Client: The target is Antitoxin, with this sequence: MKYSTQVKPISYLKSHAAEIVTTLTETREPMLITQNGEAKLVVQDVKSYEQQAQTLALLKILALGNHEIEQGRYRSADQVFDDLDKE

The starting minibinder is: SYLEEFFEALEKVAEKYGIDPKKVEKFKKLLKKLVKILSPEFKEDLELALQALANKMEAALENGEDKKKVRRFLDFIFFFFAALYEIAKKNQ

Modelled complex:
Amino acid sequence: MKYSTQVKPISYLKSHAAEIVTTLTETREPMLITQNGEAKLVVQDVKSYEQQAQTLALLKILALGNHEIEQGRYRSADQVFDDLDKE
Amino acid sequence: SYLEEFFEALEKVAEKYGIDPKKVEKFKKLLKKLVKILSPEFKEDLELALQALANKMEAALENGEDKKKVRRFLDFIFFFFAALYEIAKKNQ
């Protein structure tokens, strides 16, 4: 992701909504919105937001099991599957 | 539901790339149990992770993918979620 492209005041958000939707959808680059000289909002297209949320969730799930998997302390998938039939 | 969508994508990829359907069915049983016992704080993360994996499988169906890469991908998924299930079961 590049942050080099768009920082706009909140008045721009109010007056250029349709243009912002088109630009964000086409470029997939987020826009920072400032108010009183401070960055207050990040605006981005829904598909980019969803992709980021999915990537973060995948990383969280991987982190949950990562230490034990790296040490090889878990049985093969086939062994675990076979034991499910006994439960 | 997200689980049904994931299973549908998995079944299609497994059929297209020749993965043992018995193993797929055993994995589906494991994942259904994992969803029930996983700590509540990770349930939404699991849903989003499965959606991401389903999207990768759908992309492989639409664009084609190397059979060896698909097999390694599915082997990793089977291994990882089996390990995650055992972790969740121990914490139960």

Consultant: Every structure and change in binding described here is a prediction, not a measurement.

Client: Good or bad for binding: swapping binder Ala82 to Asp, in helix 4?

Consultant: The starting design has no reliable placement on the target, so the alanine's contacts are unknown. The predicted effect is bad. The variant is not placed reliably either, leaving no contacts to explain it.

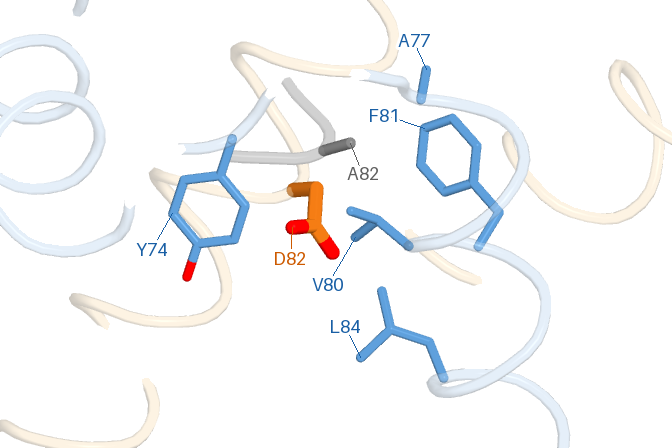
Binder Ala82 to Asp near target Ala77, Val80 and Phe81, with the old side chain gray, the new one orange and target residues blue. Here and below, any dashes link polar atoms that lie close in one sampled model; the text counts only contacts that most of the models share.

Client: How would binding shift if the binder took on Tyr85 to Ala, also in helix 4?

Consultant: The tyrosine's partners are likewise unknown. Binding would likely weaken. The pose stays uncertain, so losing a useful aromatic surface is only a guess.

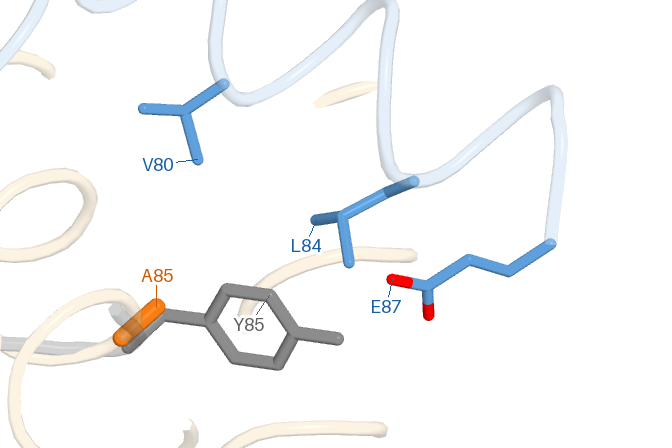
Binder Tyr85 to Ala, with target Val80, Leu84 and Glu87.

Client: Is the binder with Phe78 to Asn, in the same helix, predicted to bind more strongly?

Consultant: Again I have no starting contacts. No, it appears to bind more weakly. No clear pose emerges to say why, and the starting design remains our baseline.

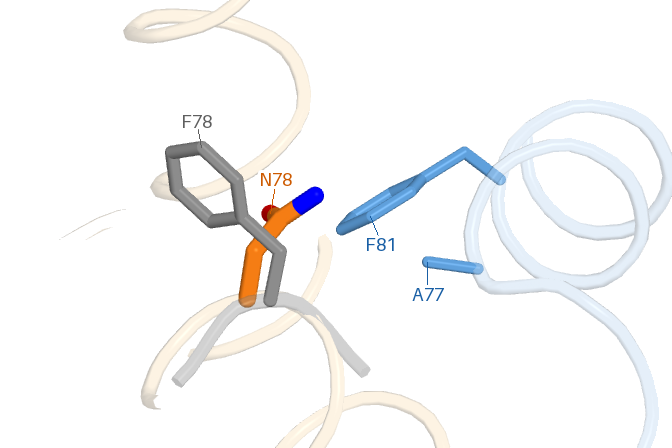
Binder Phe78 to Asn, with target Ala77 and Phe81.

Client: Describe how the binder with Leu46 to Val in helix 3 and Glu86 to Arg in helix 4 compares with the baseline.

Consultant: Neither original residue has known partners. The variant is predicted to bind more weakly. Its placement is unresolved, and I cannot blame either swap alone.

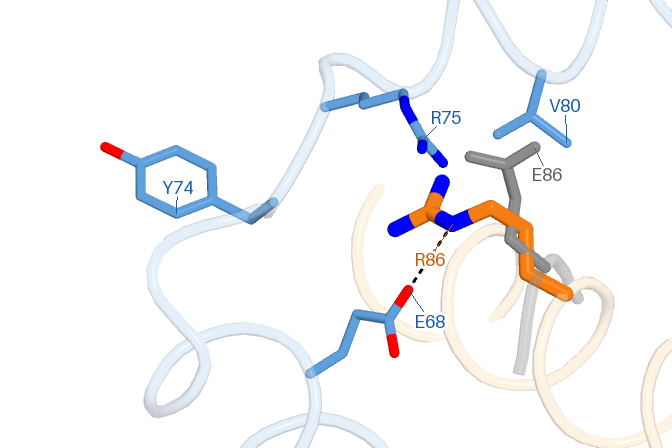
Binder Glu86 to Arg, with target Glu68, Arg75 and Val80.

Client: I'm deciding whether to order the binder with Ala82 to Ser. Does it bind better or worse?

Consultant: This is the same helix 4 alanine, its contacts still unknown. Better; predicted binding improves, and this becomes the baseline. A clear pose appears, with the serine against target Ala77 and Val80. Since aspartate fares worse, this nonpolar patch may accept a small hydroxyl but not a charge.

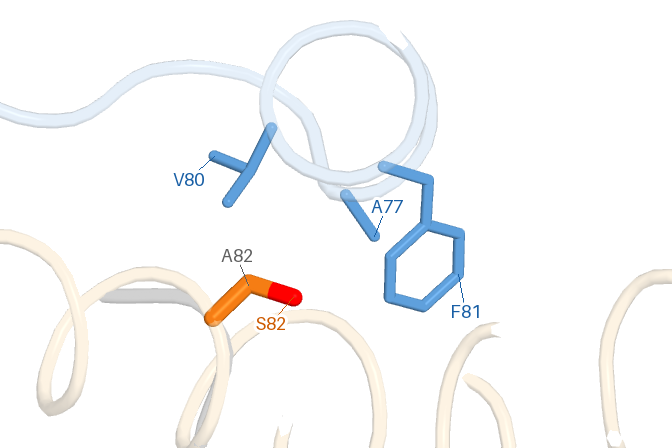
Binder Ala82 to Ser, with target Ala77, Val80 and Phe81.

Client: Good or bad for binding: binder Leu48 to Lys with Phe76 to Met?

Consultant: Leu48, in helix 3, rests on target Ala53, Gln54 and Ala57, and Phe76, in helix 4, on target Leu62. Bad, by prediction, so both are dropped. The pose becomes uncertain again. A charge on a largely nonpolar patch could be responsible, as could losing the ring.

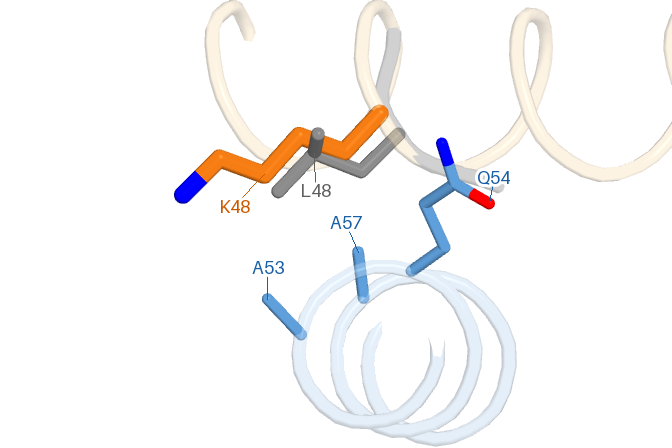
Binder Leu48 to Lys, with target Ala53, Gln54 and Ala57.

Client: How would binding shift if the binder took on Phe42 to Tyr and Ile87 to Lys?

Consultant: Phe42, in helix 3, touches target Leu64, and Ile87, in helix 4, touches target Glu68. Binding is expected to strengthen, and both are kept. The tyrosine holds the same contact, while the lysine lies against target Leu64 and Glu68; binder Leu48 leaves target Ala53. A positive charge beside glutamate plausibly helps, though this trial does not isolate it.

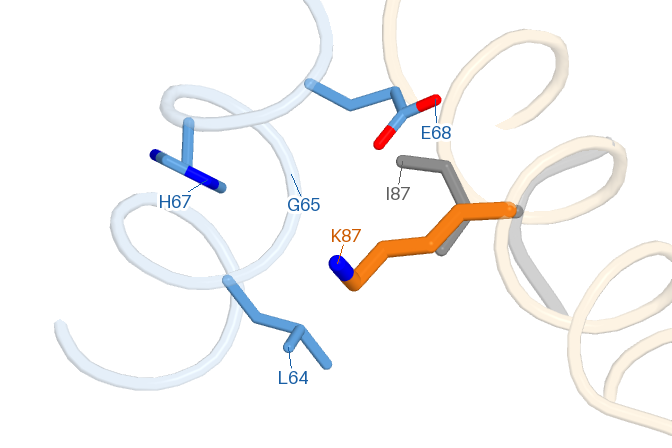
Binder Ile87 to Lys, with target Leu64 and Glu68.

Client: Is the binder with Lys23 to Arg and Leu38 to Ile predicted to bind more strongly?

Consultant: Lys23, in helix 2, forms a salt bridge with target Asp78 and touches target Phe81. Leu38, in a loop, grazes target Leu64. Yes, it appears to bind more strongly, so both carry forward. The arginine keeps only the salt bridge, and the isoleucine makes no lasting contact. These contacts do not explain the gain.

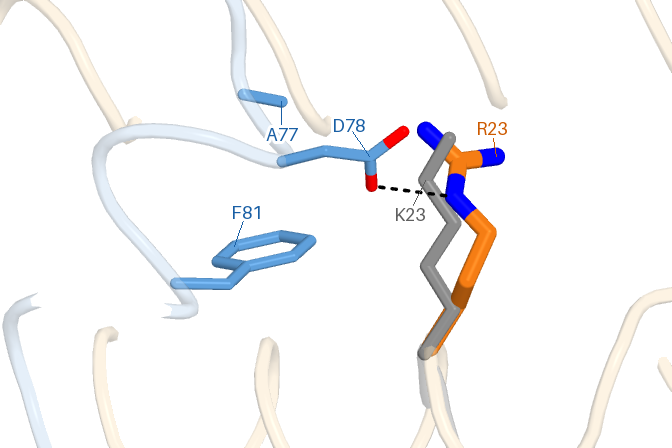
Binder Lys23 to Arg, with target Asp78 and Phe81.

Client: Describe how the binder with Ala52 to Ser compares with the baseline.

Consultant: Ala52, in helix 3, sits against target Gln54. The variant is modelled to bind about as the baseline does. Serine touches the same residue, its hydroxyl apparently adding little, so alanine stays.

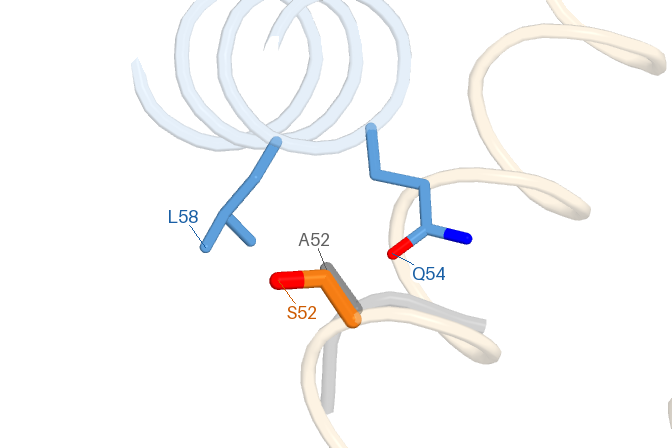
Binder Ala52 to Ser, with target Gln54 and Leu58.

Client: I'm considering ordering the binder with Phe79 to Leu. Better or worse?

Consultant: Phe79, in helix 4, packs against target Ile69 and Tyr74. Better; computed binding improves, and the swap is kept. Leucine only brushes the target from Tyr74 to Ala77, while binder Ala52 gains contact with target Leu58. Perhaps the smaller side chain lets the helices settle more comfortably.

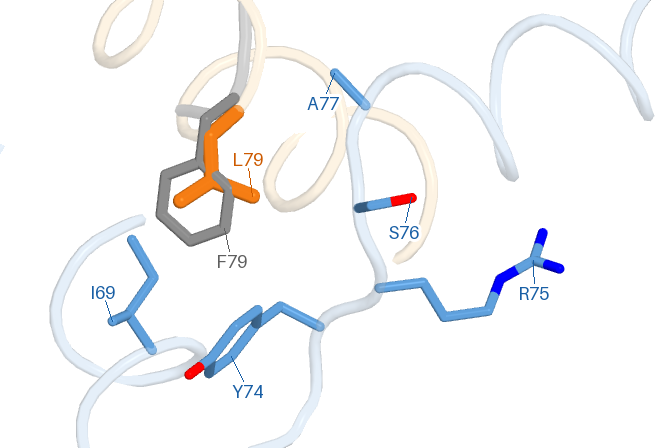
Binder Phe79 to Leu, with target Ile69 and Tyr74 through Ala77.

Client: Good or bad for binding: binder Lys29 to Glu, Phe80 to Asn and Lys90 to Arg?

Consultant: Lys29, in helix 2, pairs with target Asp85. In helix 4, Phe80 covers target Ile61, Leu62, Gly65 and Asn66, while Lys90 has no regular partner. Good, by prediction, and all three join the baseline.

The glutamate touches target Leu84 but sits near the like charge of target Asp85. The asparagine contacts target Leu62 and Gly65 and hydrogen bonds to that leucine's backbone. The arginine bridges to target Glu68 and lies against target Arg73, despite their shared charge.

Elsewhere, binder Leu79 and Ala83 gain target Ile69, and binder Phe81 gains target Ile61. Some contacts go, including binder Lys26's bridge to target Asp82. Helix 4 may seat better, but no single swap can take the credit.

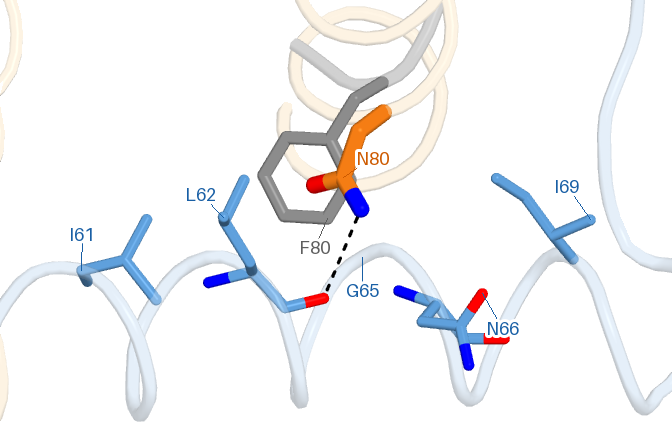
Binder Phe80 to Asn, with target Ile61, Leu62, Gly65 and Asn66.

Client: How would binding shift if the binder took on Glu29 to Lys and Val35 to Ala?

Consultant: Both are in helix 2. Glu29 touches target Leu84 near Asp85, and Val35 has no persistent target contact. Predicted binding would probably not shift, so neither is adopted. Lysine restores the bridge to target Asp85, alanine stays uninvolved, and binder Leu30 regains target Leu84. The charge at binder position 29 seems to matter little, unless the swaps cancel.

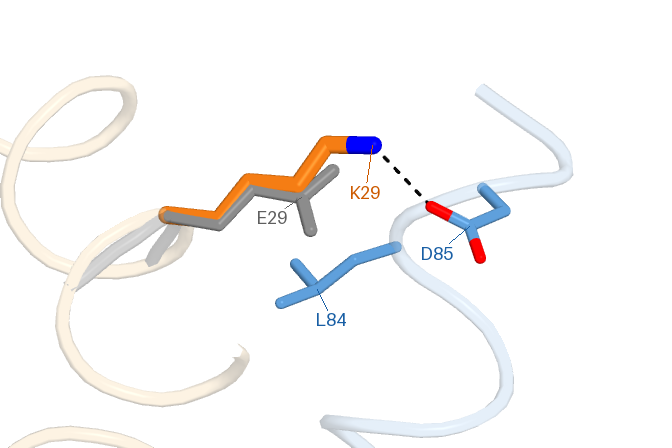
Binder Glu29 to Lys, with target Leu84 and Asp85.

Client: Is the binder with Phe76 to Tyr and Leu84 to Ile predicted to bind more strongly?

Consultant: These helix 4 residues touch target Leu62 and Leu64, respectively. No, it appears comparable, and the baseline stands. Both contacts survive, the isoleucine adds target Ile61 and Gly65, and the tyrosine and binder Asn80 hydrogen bond to target Asn66. However, binder Ala83 loses target Ile69, and the new hydrogen bonds may merely replace bonds to water.

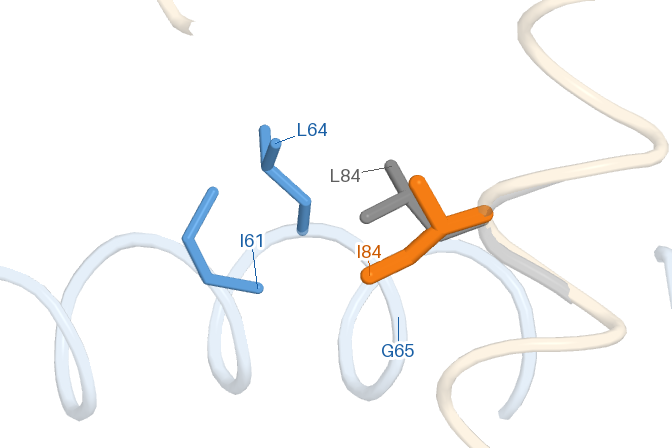
Binder Leu84 to Ile, with target Ile61, Leu64 and Gly65.

Client: Describe how the binder with Lys26 to Ala compares with the baseline.

Consultant: Lys26, in helix 2, leans on target Phe81 and bridges to target Asp85. The variant is predicted to bind much as the baseline does, and is not kept. Alanine retains the packing without the bridge, suggesting that this charge pair contributes little.

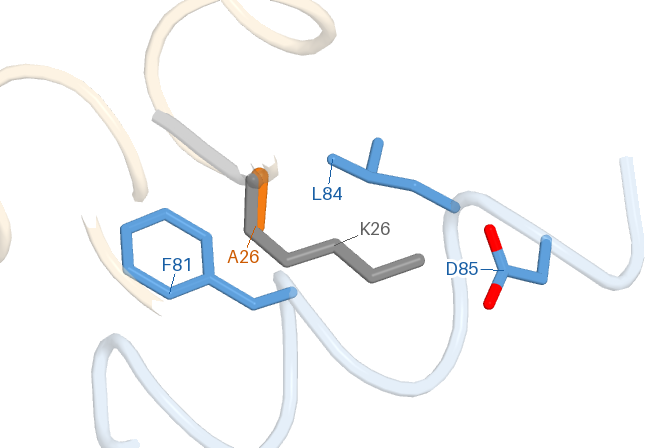
Binder Lys26 to Ala, with target Phe81, Leu84 and Asp85.

Client: If I order the binder with Phe27 to Trp, should I expect better or worse binding?

Consultant: Phe27, in helix 2, meets target Phe81. Worse; predicted binding drops, so phenylalanine stays. Tryptophan keeps that contact, but binder Phe78 loses target Phe81, binder Leu79 loses target Tyr74, and binder Phe81 loses target Ile61. The larger ring probably disturbs its neighbours, outweighing new contacts elsewhere with target Gly65, Val80 and Leu84.

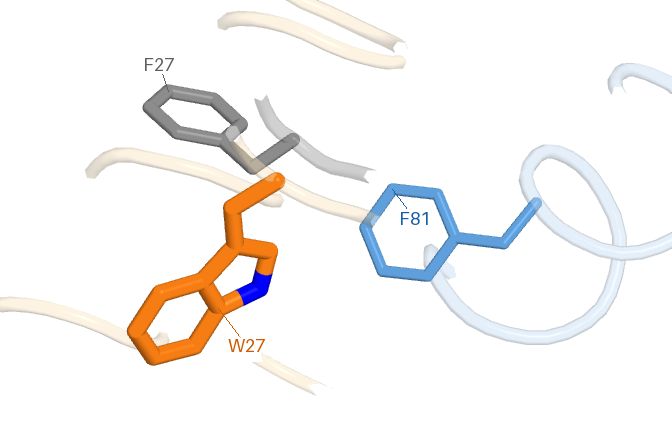
Binder Phe27 to Trp, with target Phe81.

Client: Good or bad for binding: binder Lys87 to Tyr?

Consultant: Lys87, in helix 4, lies along target Glu68 and forms a salt bridge with it. Neither good nor bad, by prediction, so lysine remains. Tyrosine keeps the packing without the bridge, and binder Asp45 stops packing against target Lys60. The charge seems dispensable here, perhaps because binder Arg90 also pairs with target Glu68.

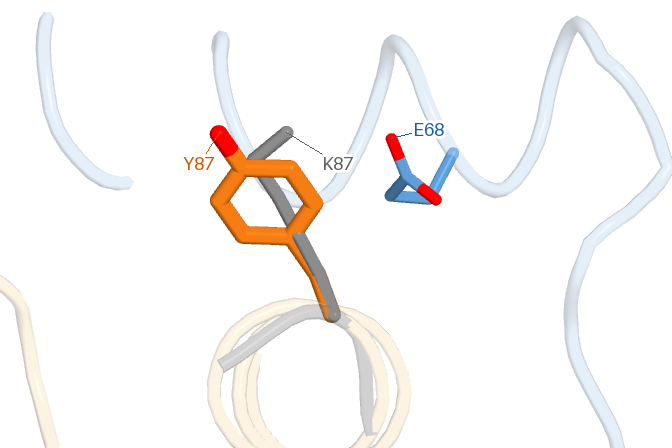
Binder Lys87 to Tyr, with target Glu68.

Client: Which design is best overall?

Consultant: The binder carrying Lys23 to Arg, Lys29 to Glu, Leu38 to Ile, Phe42 to Tyr, Phe79 to Leu, Phe80 to Asn, Ala82 to Ser, Ile87 to Lys and Lys90 to Arg. It is predicted to bind far better than the start, with a confidently modelled interface.

Its sequence is: SYLEEFFEALEKVAEKYGIDPKRVEKFKELLKKLVKIISPEYKEDLELALQALANKMEAALENGEDKKKVRRFLDFIFLNFSALYEKAKRNQ

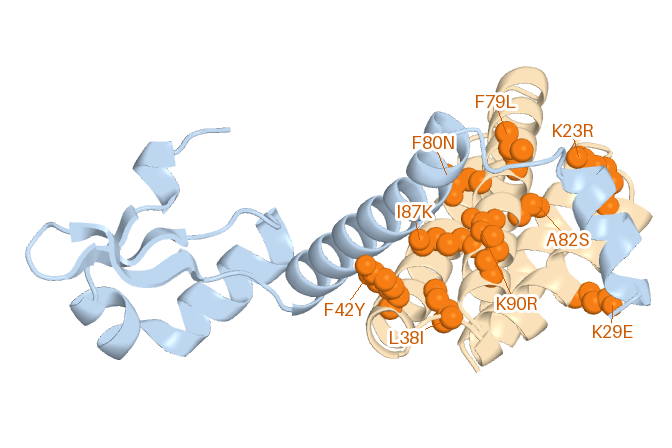
The whole final complex, with the target pale blue, the binder pale orange and side chains that differ from the start as orange spheres.

Client: What does this target want from a binder?

Consultant: The predictions favor mostly nonpolar packing along the target's helices. Binder Tyr42, Leu46, Leu48, Ala49, Ala52 and Leu53 cover the target from Gln54 to Leu64. Binder Phe76, Leu79, Phe81, Ala83 and Leu84 continue across target Ile61, Leu62, Leu64 and Ile69, while binder Phe27, Leu30 and Phe78 gather around target Phe81.

They also favor modest size at certain binder positions: serine at 82, leucine at 79 and, though never tried alone, an asparagine at 80 that reaches the target backbone. Complementary charges accompany this packing, with binder Arg23 at target Asp78, binder Asp45 at target Lys60, binder Glu86 at target Arg75, binder Arg90 at target Glu68, and binder Lys33 and Lys89 at target Glu87. Charge looks more negotiable at binder positions 26, 29 and 87.

On the binder, the predictions argue against aspartate at 82, tryptophan at 27, and stripping the rings from Phe78 or Tyr85. They also disfavor Leu46 to Val with Glu86 to Arg, and Leu48 to Lys with Phe76 to Met, each judged only as a pair.